# Substitutions in an antibody Fv against an extensin family protein

The target was an extensin family protein from Paroceanicella profunda. Its site comprised a helix, the loop following it and neighbouring strands, offering both nonpolar surface and charged side chains.

Target sequence: MICDDPRLSGQAVTQIVSAEPGCGIAQPVRVTEVSGVRLSRPITVNCRLASRLADWMEDSAVPAALSLGTELVSVDTVASYSCRPRNNRAGAKVSEHGRGNAVDIAAFNLANGRQVTVLEGWQSGRDRPFLAALHKRACGPFGTVLGPNSDRYHRNHFHLDIAEHSNGAYCR

Starting Fv: VH: QVQLQQPGAELVKPGASVKLSCKASGYNFKYHGMNWVKQRPGQGLEWIGNVYPHSGIANYNEKFKNKATLTVDTSSSTAYMQLSSLTSDDSAFYYCVRRRVTRFEYWGQGTLVTVSA VL: EIVMTQAAPSVPVTPGESVSISCRSSKSLLDKLGDSILNWFLQRPGQSPQLLIYRASKRFSGVPDRFSGSGSETAFTLRTSRVEAEDVGVYYCMQSLQLPHTFGSGTKLELK

Modelled complex:
């Protein structure tokens, strides 16, 4: 158990310290599994992000797969901690990935052997309703939700972070 | 604590049908698949099929798709298996088993079905 | 359909000894993440089966640490150290990688 949350599996890891302002995690965790759903690659994040991911997983992603008559086995996590500017643009604000506040998810793997990727599934009449529901319901647990309709940088994944915005959650 | 309650025994005649119940408690019934397993006395185990309470969708082992019908009543947290056209080959223990993803975690105590003229 | 084979129908044991039980599958049980989707169960006399090990090596909650699982792909071993009287029963392996889910024939652990 990590983060005092029985839904989370993984381990506490050594503090991440960076000379770059806005980067680092004081008490990082390496998360391998959330509510019985495995992550394709472990993520390094803070506990606030991990707990919000568990909320969304438990309330939205797991039930969505059950509604299809199958189960969510794993998700393809493609980014977590990274100390870089937003979209790698020089001069841009440091990404929420730089504080362990973000995770990028590219695909959802189901027990019936189906894989629903964000890239192909967003364009699919069969898979779009599943992805659209997950994207919509991420708005609330996460303060920022980006996907294929947001910009060219997010065509193949959902970006989920816990940043706070003055006008409520930013979901595109 | 998770509990799956099954009747202890059912005595039925050949050609009849029986509907077995599995009443669940101690967890959110909607979020876990319910599986059914057959065990003939002194024999091994066979997976019959499952049902997902959230959707009511069932999957069957091909060997049992014309024998078993799996349903749920979410309001009573109860899963059901109906066995039809019973023969002596259907005499067995039948277990309900809660599954989460890769794990068959919790088993009922089983119902012994005896098919006898 | 994936066939699960437990070659030994029974294993006699003295209390306090260690024992290993083998299981083989006709096809790799690896999933996309590299885990082997294999379960081990113990069925004690007069009881229903209970889960001991999942994903080949992970101990289920409440299972004593004298039980361990190892192996991958097609060959798997359940080990119990310091056998106790309550460990008597039939041990089954079972794959839950694909439908239909299938069980081994069981290995009975007997006290001498």
């Amino acid at each position: 158990m990590i983060c005092d949350d029985p839904r989370l599996s993984g381990q506490a890891v050594t503090q991440i310290v960076s000379a770059e302002p806005g980067c680092g995690i004081a008490q990082p965790v390496r998360v391998t599994e959330v509510s019985g759903v495995r992550l394709s690659r472990p993520i390094t994040v803070n506990c606030r992000l991990a707990s919000r991911l568990a909320d969304w997983m438990e309330d939205s992603a797991v039930p969505a797969a059950l509604s299809l008559g199958t189960e969510l086995v794993s998700v393809d996590t493609v980014a977590s901690y990274s100390c870089r500017p937003r979209n790698n643009r020089a001069g841009a604000k440091v990404s929420e990935h730089g504080r362990g506040n973000a995770v990028d998810i590219a695909a959802f793997n189901l027990a019936n052997g189906r894989q629903v990727t964000v890239l192909e599934g967003w364009q699919s009449g069969r898979d779009r309703p599943f992805l659209a529901a997950l994207h919509k319901r991420a708005c609330g647990p996460f303060g920022t939700v980006l996907g294929p309709n947001s910009d060219r940088y997010h065509r193949n994944h959902f970006h989920l972070d816990i940043a706070e915005h003055s006008n409520g959650a930013y979901c595109r | 604590q998770v509990q799956l309650q099954q009747p202890g025994a059912e005595l039925v005649k050949p050609g009849a049908s029986v509907k077995l119940s599995c009443k669940a408690s101690g967890y959110n019934f909607k979020y876990h698949g319910m599986n059914w397993v057959k065990q003939r006395p002194g024999q091994g185990l066979e997976w019959i099929g499952n049902v997902y309470p959230h959707s009511g969708i069932a999957n069957y082992n091909e060997k049992f798709k014309n024998k078993a019908t799996l349903t749920v009543d979410t309001s009573s947290s109860t899963a059901y298996m109906q066995l039809s056209s019973l023969t002596s080959d259907d005499s067995a223990f039948y277990y309900c088993v809660r599954r989460r993803v890769t794990r068959f975690e919790y088993w009922g105590q089983g119902t012994l079905v005896t098919v006898s003229a | 359909e994936i066939v699960m084979t437990q070659a030994a129908p029974s294993v006699p044991v003295t209390p306090g000894e260690s024992v290993s039980i083998s299981c083989r599958s006709s096809k790799s049980l690896l999933d996309k993440l590299g885990d082997s989707i294999l379960n081990w169960f113990l069925q004690r006399p007069g009881q229903s089966p209970q889960l001991l090990i999942y994903r080949a090596s992970k101990r289920f909650s409440g299972v004593p640490d004298r039980f361990s699982g190892s192996g991958s792909e097609t060959a798997f071993t359940l080990r119990t150290s310091r056998v106790e009287a309550e460990d008597v029963g039939v041990y089954y392996c079972m794959q839950s990688l694909q439908l239909p889910h299938t069980f081994g024939s069981g290995t009975k652990l007997e006290l001498k």

Binder residues are labelled HC (heavy chain) or LC (light chain) and numbered sequentially along each chain; unlabelled residues belong to the target. All structures and outcomes were predicted computationally, and none was verified by experiment.

At the start, the HC loops covered the stretch from Pro63 to Val73, while the LC loops gathered around Arg38. Each candidate was made from, and compared with, the best design so far, called the reference.

## 1. HC V101R

HC Val101, in CDR-H3, lay against Val73 and hydrogen-bonded through its backbone to Glu71. Substituting arginine gave a predicted loss. The candidate could not be placed reliably, but a long, charged side chain may have fitted poorly where a compact, nonpolar one had sat.

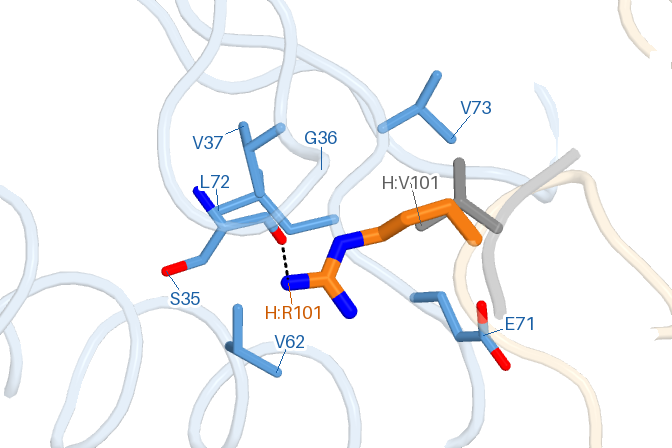
HC V101R is shown near Glu71, Leu72 and Val73, with the old side chain gray, the new one orange and target residues blue. Throughout, dashed lines are the polar contacts of just the one model drawn; the discussion ignores those that don't recur across predictions.

## 2. HC N59S/V101H

Histidine replaced HC Val101 beside Val73, while serine replaced HC Asn59, which only grazed Gly69. The predicted loss was large, and no dependable pose emerged. Another larger, polar residue at HC 101 was a plausible cause, although the serine may have contributed.

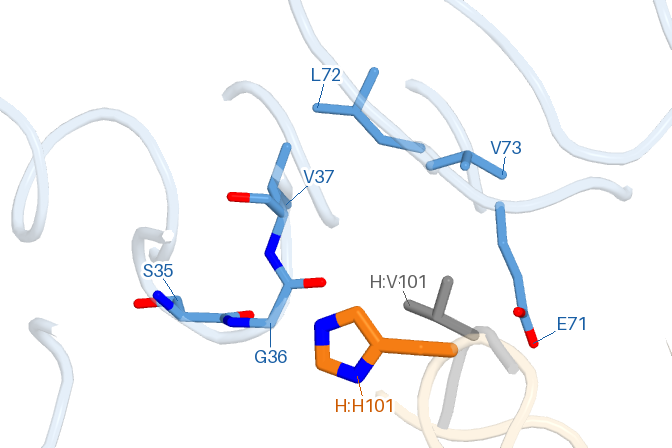
HC V101H is overlaid on the reference pose near Glu71, Leu72 and Val73.

## 3. HC Y52R

In CDR-H2, HC Tyr52 rested across Leu66, Gly69, Thr70 and Glu71. Arginine here produced a large predicted loss. Its contacts were uncertain, but a flexible, charged chain probably could not replace the ring's broad packing surface, even with Glu71 nearby.

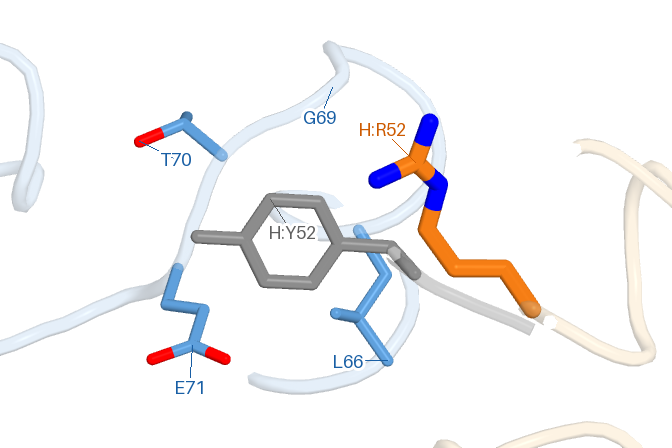
HC Y52R appears with Leu66, Gly69, Thr70 and Glu71.

## 4. HC Y52W / LC R55N

Tryptophan replaced HC Tyr52 over Leu66 and the adjoining loop. Asparagine replaced LC Arg55, which formed a salt bridge with Glu33 and lay against Arg38. A large predicted loss followed, without a trustworthy pose. An oversized ring, removal of the charge pair, or both could have been responsible.

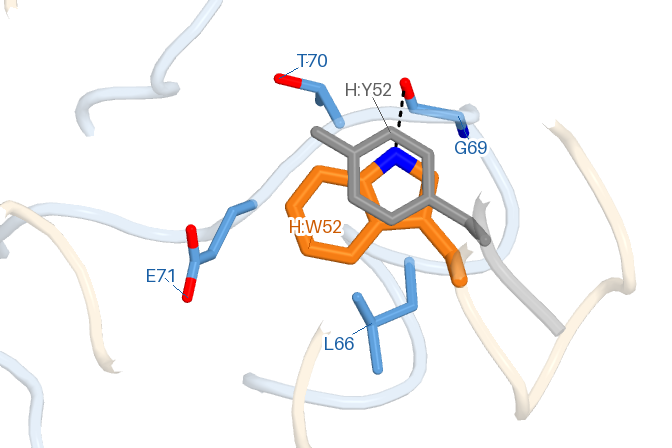
HC Y52W is drawn beside Leu66, Gly69, Thr70 and Glu71.

## 5. HC H54T / LC D31Q

HC His54 touched Leu66 and hydrogen-bonded to Ser67, while LC Asp31 formed a salt bridge with Arg38. Changing them to threonine and glutamine led to a predicted loss. The geometry was unresolved; neutralizing a partner of Arg38 may have mattered, but neither substitution was tested alone.

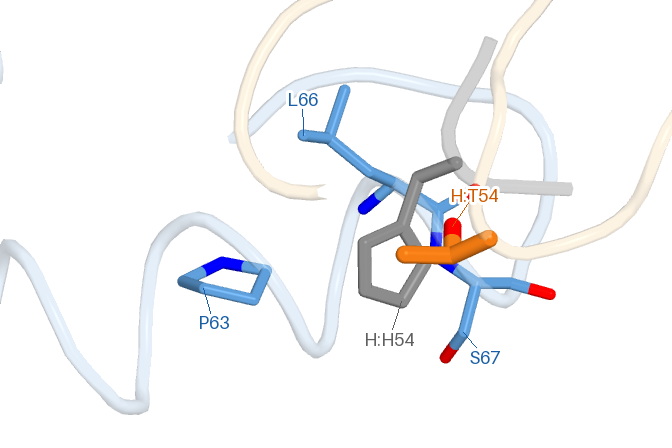
HC H54T is shown with Pro63, Leu66 and Ser67.

## 6. HC Y52F/S55N

Phenylalanine removed the hydroxyl from HC Tyr52, the ring over Leu66 and the loop. Asparagine replaced HC Ser55, which touched Ser67 and hydrogen-bonded to the Leu66 backbone. The pair registered a predicted loss. With no reliable placement, the missing hydroxyl could not be distinguished from the added bulk at HC 55 as a cause.

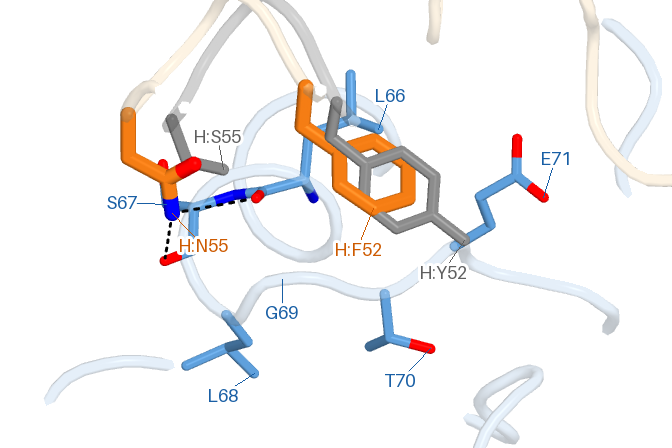
HC Y52F/S55N appears alongside the stretch from Leu66 to Glu71.

## 7. HC I57W

HC Ile57, which sat against Gly69, became tryptophan. The result was a predicted loss, with the complex poorly defined. Glycine allows close approach to the backbone, and the bulky indole may have prevented a snug fit there.

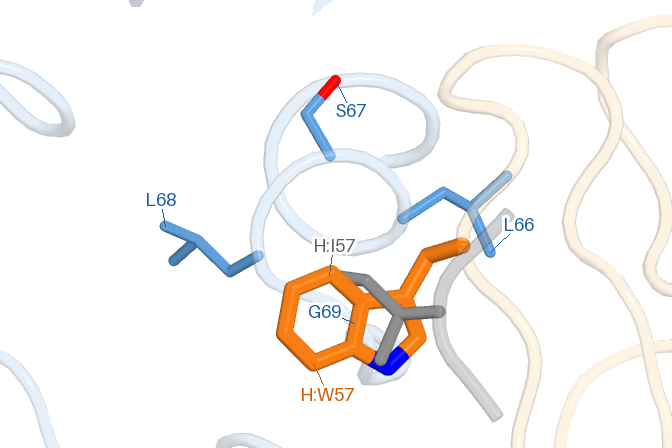
HC I57W is drawn with Leu66, Ser67, Leu68 and Gly69.

## 8. LC R55Q

LC Arg55, in CDR-L2, paired with Glu33 but also lay close to the like-charged Arg38. Neutral glutamine brought a predicted loss. Although no firm pose was available, this suggested that the arginine's salt bridge and packing outweighed any repulsion, consistent with candidate 4.

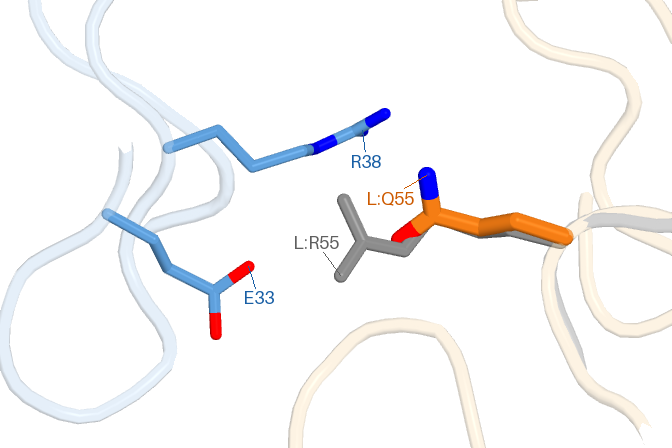
LC R55Q is shown with Glu33 and Arg38.

## 9. HC Y31M/Y52F

Methionine replaced HC Tyr31, a CDR-H1 residue touching Pro63, and phenylalanine replaced HC Tyr52 over Leu66 and the loop. The predicted gain was large, and this candidate became the reference.

HC Met31 reached both Pro63 and Leu66, HC Phe52 kept the tyrosine's contacts, and HC Asn59 gained a hydrogen bond to the Gly69 backbone. Flexible, nonpolar methionine may have followed the helix surface more closely. Because HC Y52F also appeared in candidate 6, its partner substitution seemed to matter, but neither change was isolated.

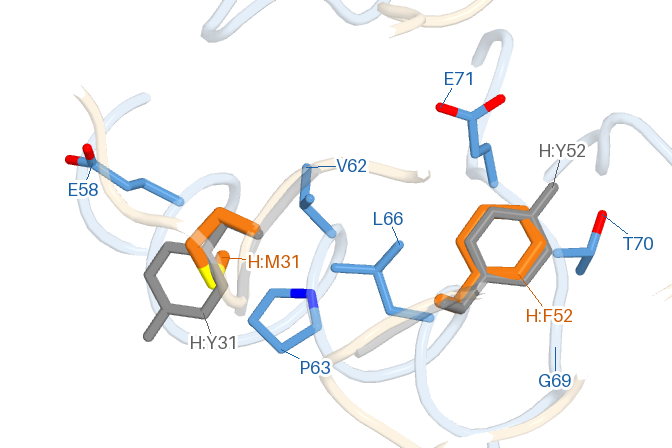
HC Y31M/Y52F appears with Pro63, Leu66, Gly69, Thr70 and Glu71.

## 10. HC F52N

HC Phe52, spanning Leu66, Gly69, Thr70 and Glu71, was changed to asparagine. This caused a large predicted loss and left the pose uncertain. A small amide probably could not cover the same surface, reinforcing the case for a ring.

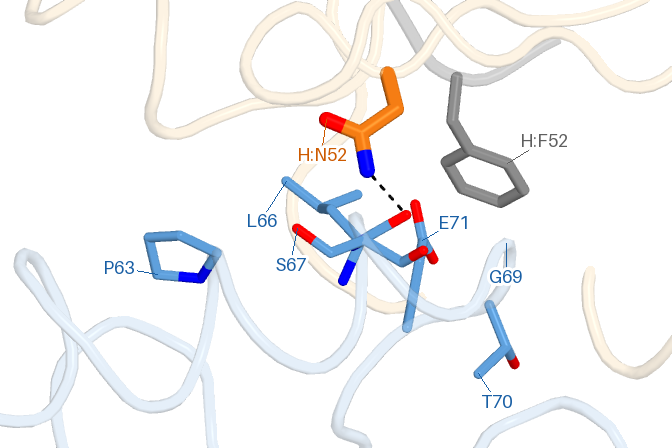
HC F52N is drawn near Leu66, Gly69, Thr70 and Glu71.

## 11. HC H54R/S55Y

In the reference, HC His54 touched Pro63 and Leu66 and hydrogen-bonded to Ser67; HC Ser55 touched Ser67 and bonded to the Leu66 backbone. Arginine and tyrosine in their places yielded a predicted loss.

HC Arg54 retained only Pro63, HC Tyr55 lay against Leu66 and Ser67, and HC Ile57 gained contact with Ser67. Both hydrogen bonds disappeared, and the bulkier residues apparently offered too little in return.

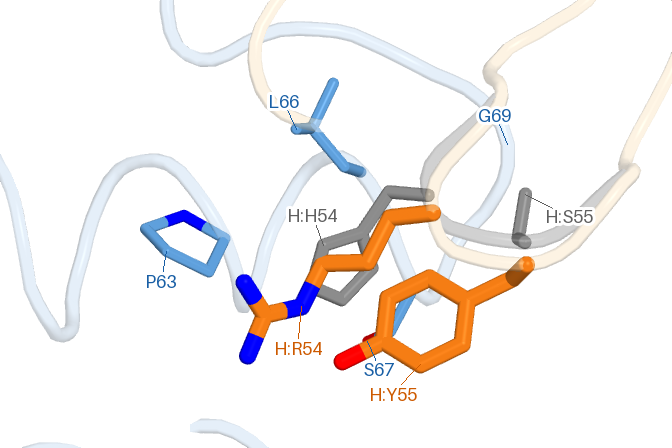
HC H54R/S55Y is shown with Pro63, Leu66, Ser67 and Gly69.

## 12. HC F52K / LC D35Y

Lysine replaced HC Phe52 over Leu66 and the loop, and tyrosine replaced LC Asp35, a salt-bridge partner of Arg38. Together they gave a large predicted loss. No convincing arrangement emerged, but removing either the ring or the negative charge could have been costly.

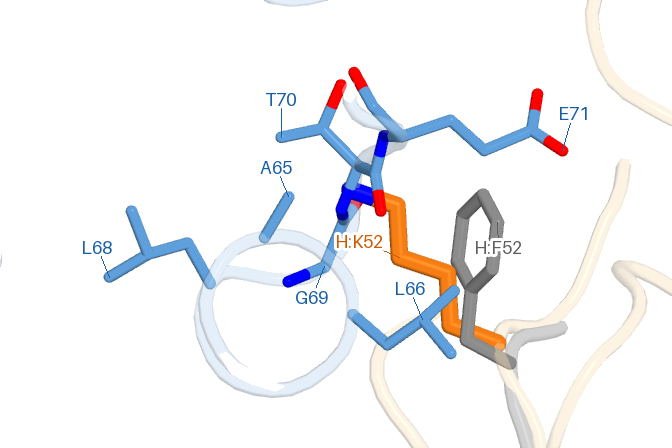
HC F52K is superimposed on the reference pose near Leu66, Gly69, Thr70 and Glu71.

## 13. HC F52P / LC L33F

Proline took the place of HC Phe52 on the same patch, while phenylalanine replaced LC Leu33, which contacted Arg38, Ser40 and Ser74. Again the predicted loss was large and the pose undetermined. Proline removed the aromatic surface and may have distorted CDR-H2, so the LC substitution could not be judged separately.

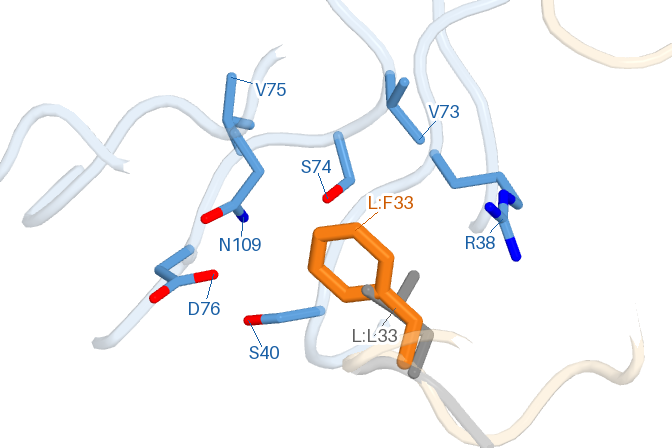
LC L33F is overlaid on the reference pose near Arg38, Ser40 and Ser74.

## 14. HC R99Q

HC Arg99, in CDR-H3, formed a salt bridge with Glu71 in the reference. Glutamine produced a predicted gain and was carried forward.

HC Gln99 both packed against and hydrogen-bonded to Glu71, and the HC Thr102 backbone added another bond to that residue. LC Lys32 gained packing with Gln115, as did LC Asp35 with Arg38, while HC Arg100 lost its hydrogen bond to the Ser35 backbone. The shorter side chain may have let the loops settle more closely, outweighing the lost charge pair.

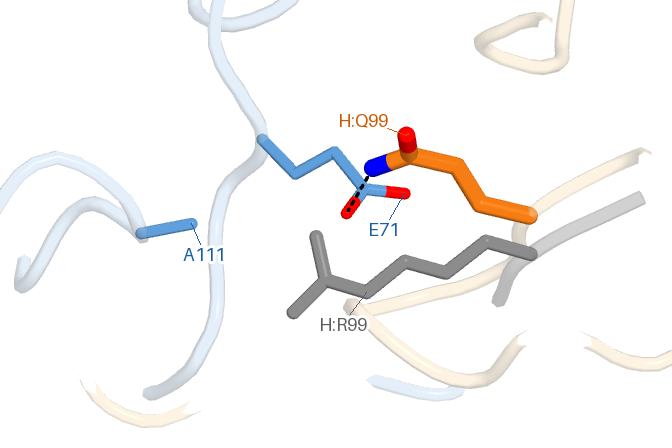
HC R99Q appears with Glu71 and Ala111.

## 15. LC D35W

LC Asp35, in CDR-L1, now both packed against Arg38 and formed a salt bridge with it. A large predicted loss accompanied its replacement by tryptophan. The indole still touched Arg38, but the salt bridge vanished, as did the bond from HC Thr102 to Glu71. Packing apparently could not replace complementary charge, in keeping with candidate 12.

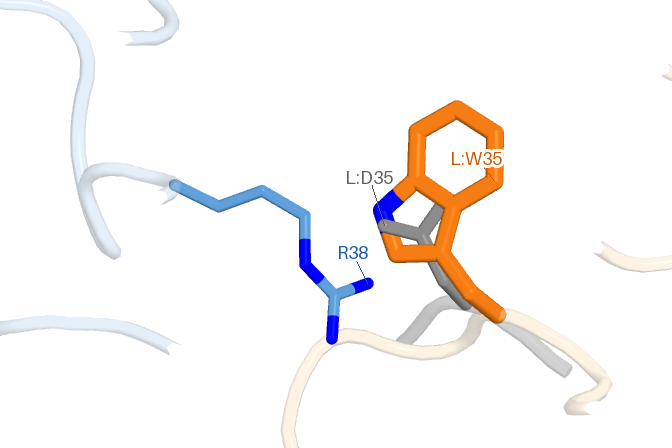
LC D35W is drawn beside Arg38.

## 16. HC I57Q

HC Ile57 lay against Leu68 and Gly69 in the reference. Exchanging it for glutamine resulted in a large predicted loss. HC Gln57 kept only Gly69; the HC Thr102 hydrogen bond and the packing by LC Lys32 and LC Asp35 also disappeared. Taken with candidate 7, this suggested a preference for a nonpolar side chain of moderate size.

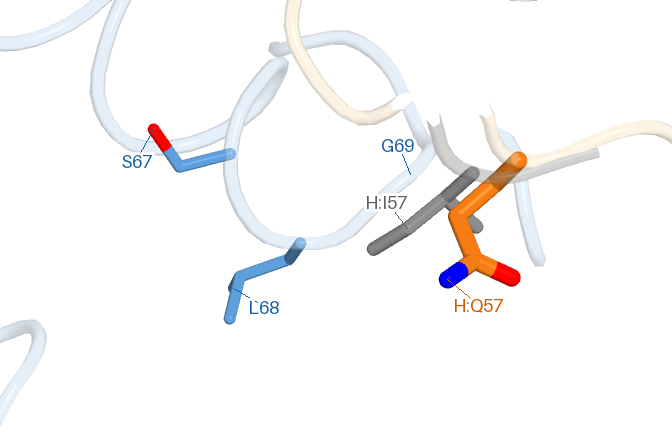
HC I57Q is shown with Ser67, Leu68 and Gly69.

## 17. HC H54I / LC L33V

Isoleucine replaced HC His54, which touched Pro63 and Leu66 and hydrogen-bonded to Ser67. Valine replaced LC Leu33, which touched Arg38, Ser40 and Ser74. The combination showed a predicted gain and became the reference.

HC Ile54 rested on Leu66 and Ser67, LC Val33 kept only Arg38, and HC Ser55 lost its bond to the Leu66 backbone. These sparser contacts did not explain the gain, and neither substitution could be credited alone.

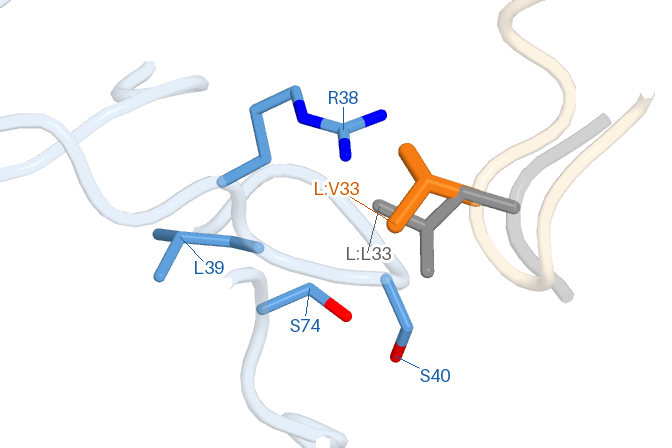
LC L33V appears with Arg38, Leu39, Ser40 and Ser74.

## The final design and the target's preferences

Candidate 17 was the best overall, carrying HC Y31M/Y52F/H54I/R99Q and LC L33V. It represented a large predicted gain over the start, with a confidently modelled interface.

Final Fv: VH: QVQLQQPGAELVKPGASVKLSCKASGYNFKMHGMNWVKQRPGQGLEWIGNVFPISGIANYNEKFKNKATLTVDTSSSTAYMQLSSLTSDDSAFYYCVRQRVTRFEYWGQGTLVTVSA VL: EIVMTQAAPSVPVTPGESVSISCRSSKSLLDKVGDSILNWFLQRPGQSPQLLIYRASKRFSGVPDRFSGSGSETAFTLRTSRVEAEDVGVYYCMQSLQLPHTFGSGTKLELK

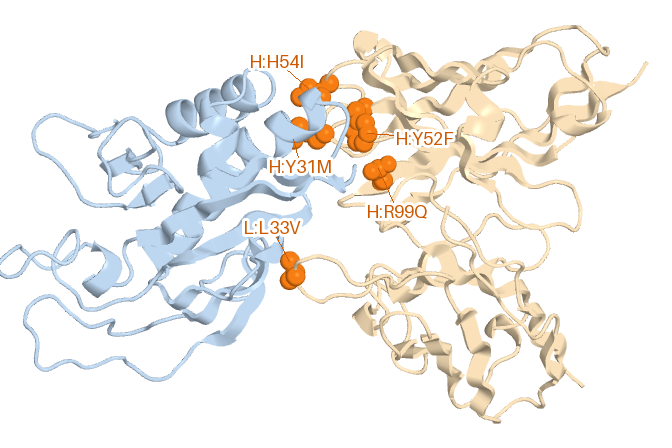
The final complex is shown with the target pale blue, the binder pale orange and side chains that differ from the start as orange spheres.

Against the helix and following loop, the predictions favored nonpolar packing: phenylalanine at HC 52 and isoleucine at HC 57, accompanied by methionine at HC 31 and isoleucine at HC 54. The choices at HC 31, 52 and 54 entered through paired substitutions, so their individual benefits remained uncertain. Hydrogen bonds completed this surface, from HC Asn59 to the Gly69 backbone, and to Glu71 from neutral HC Gln99 and the backbones of HC Val101 and HC Thr102.

On the LC side, the predictions favored complementary charge, with LC Asp31 and LC Asp35 facing Arg38, LC Arg55 facing Glu33, and compact LC Val33 alongside. They argued against neutralizing those charges, removing the aromatic ring at HC 52, or placing bulky or polar side chains at HC 57 and HC 101.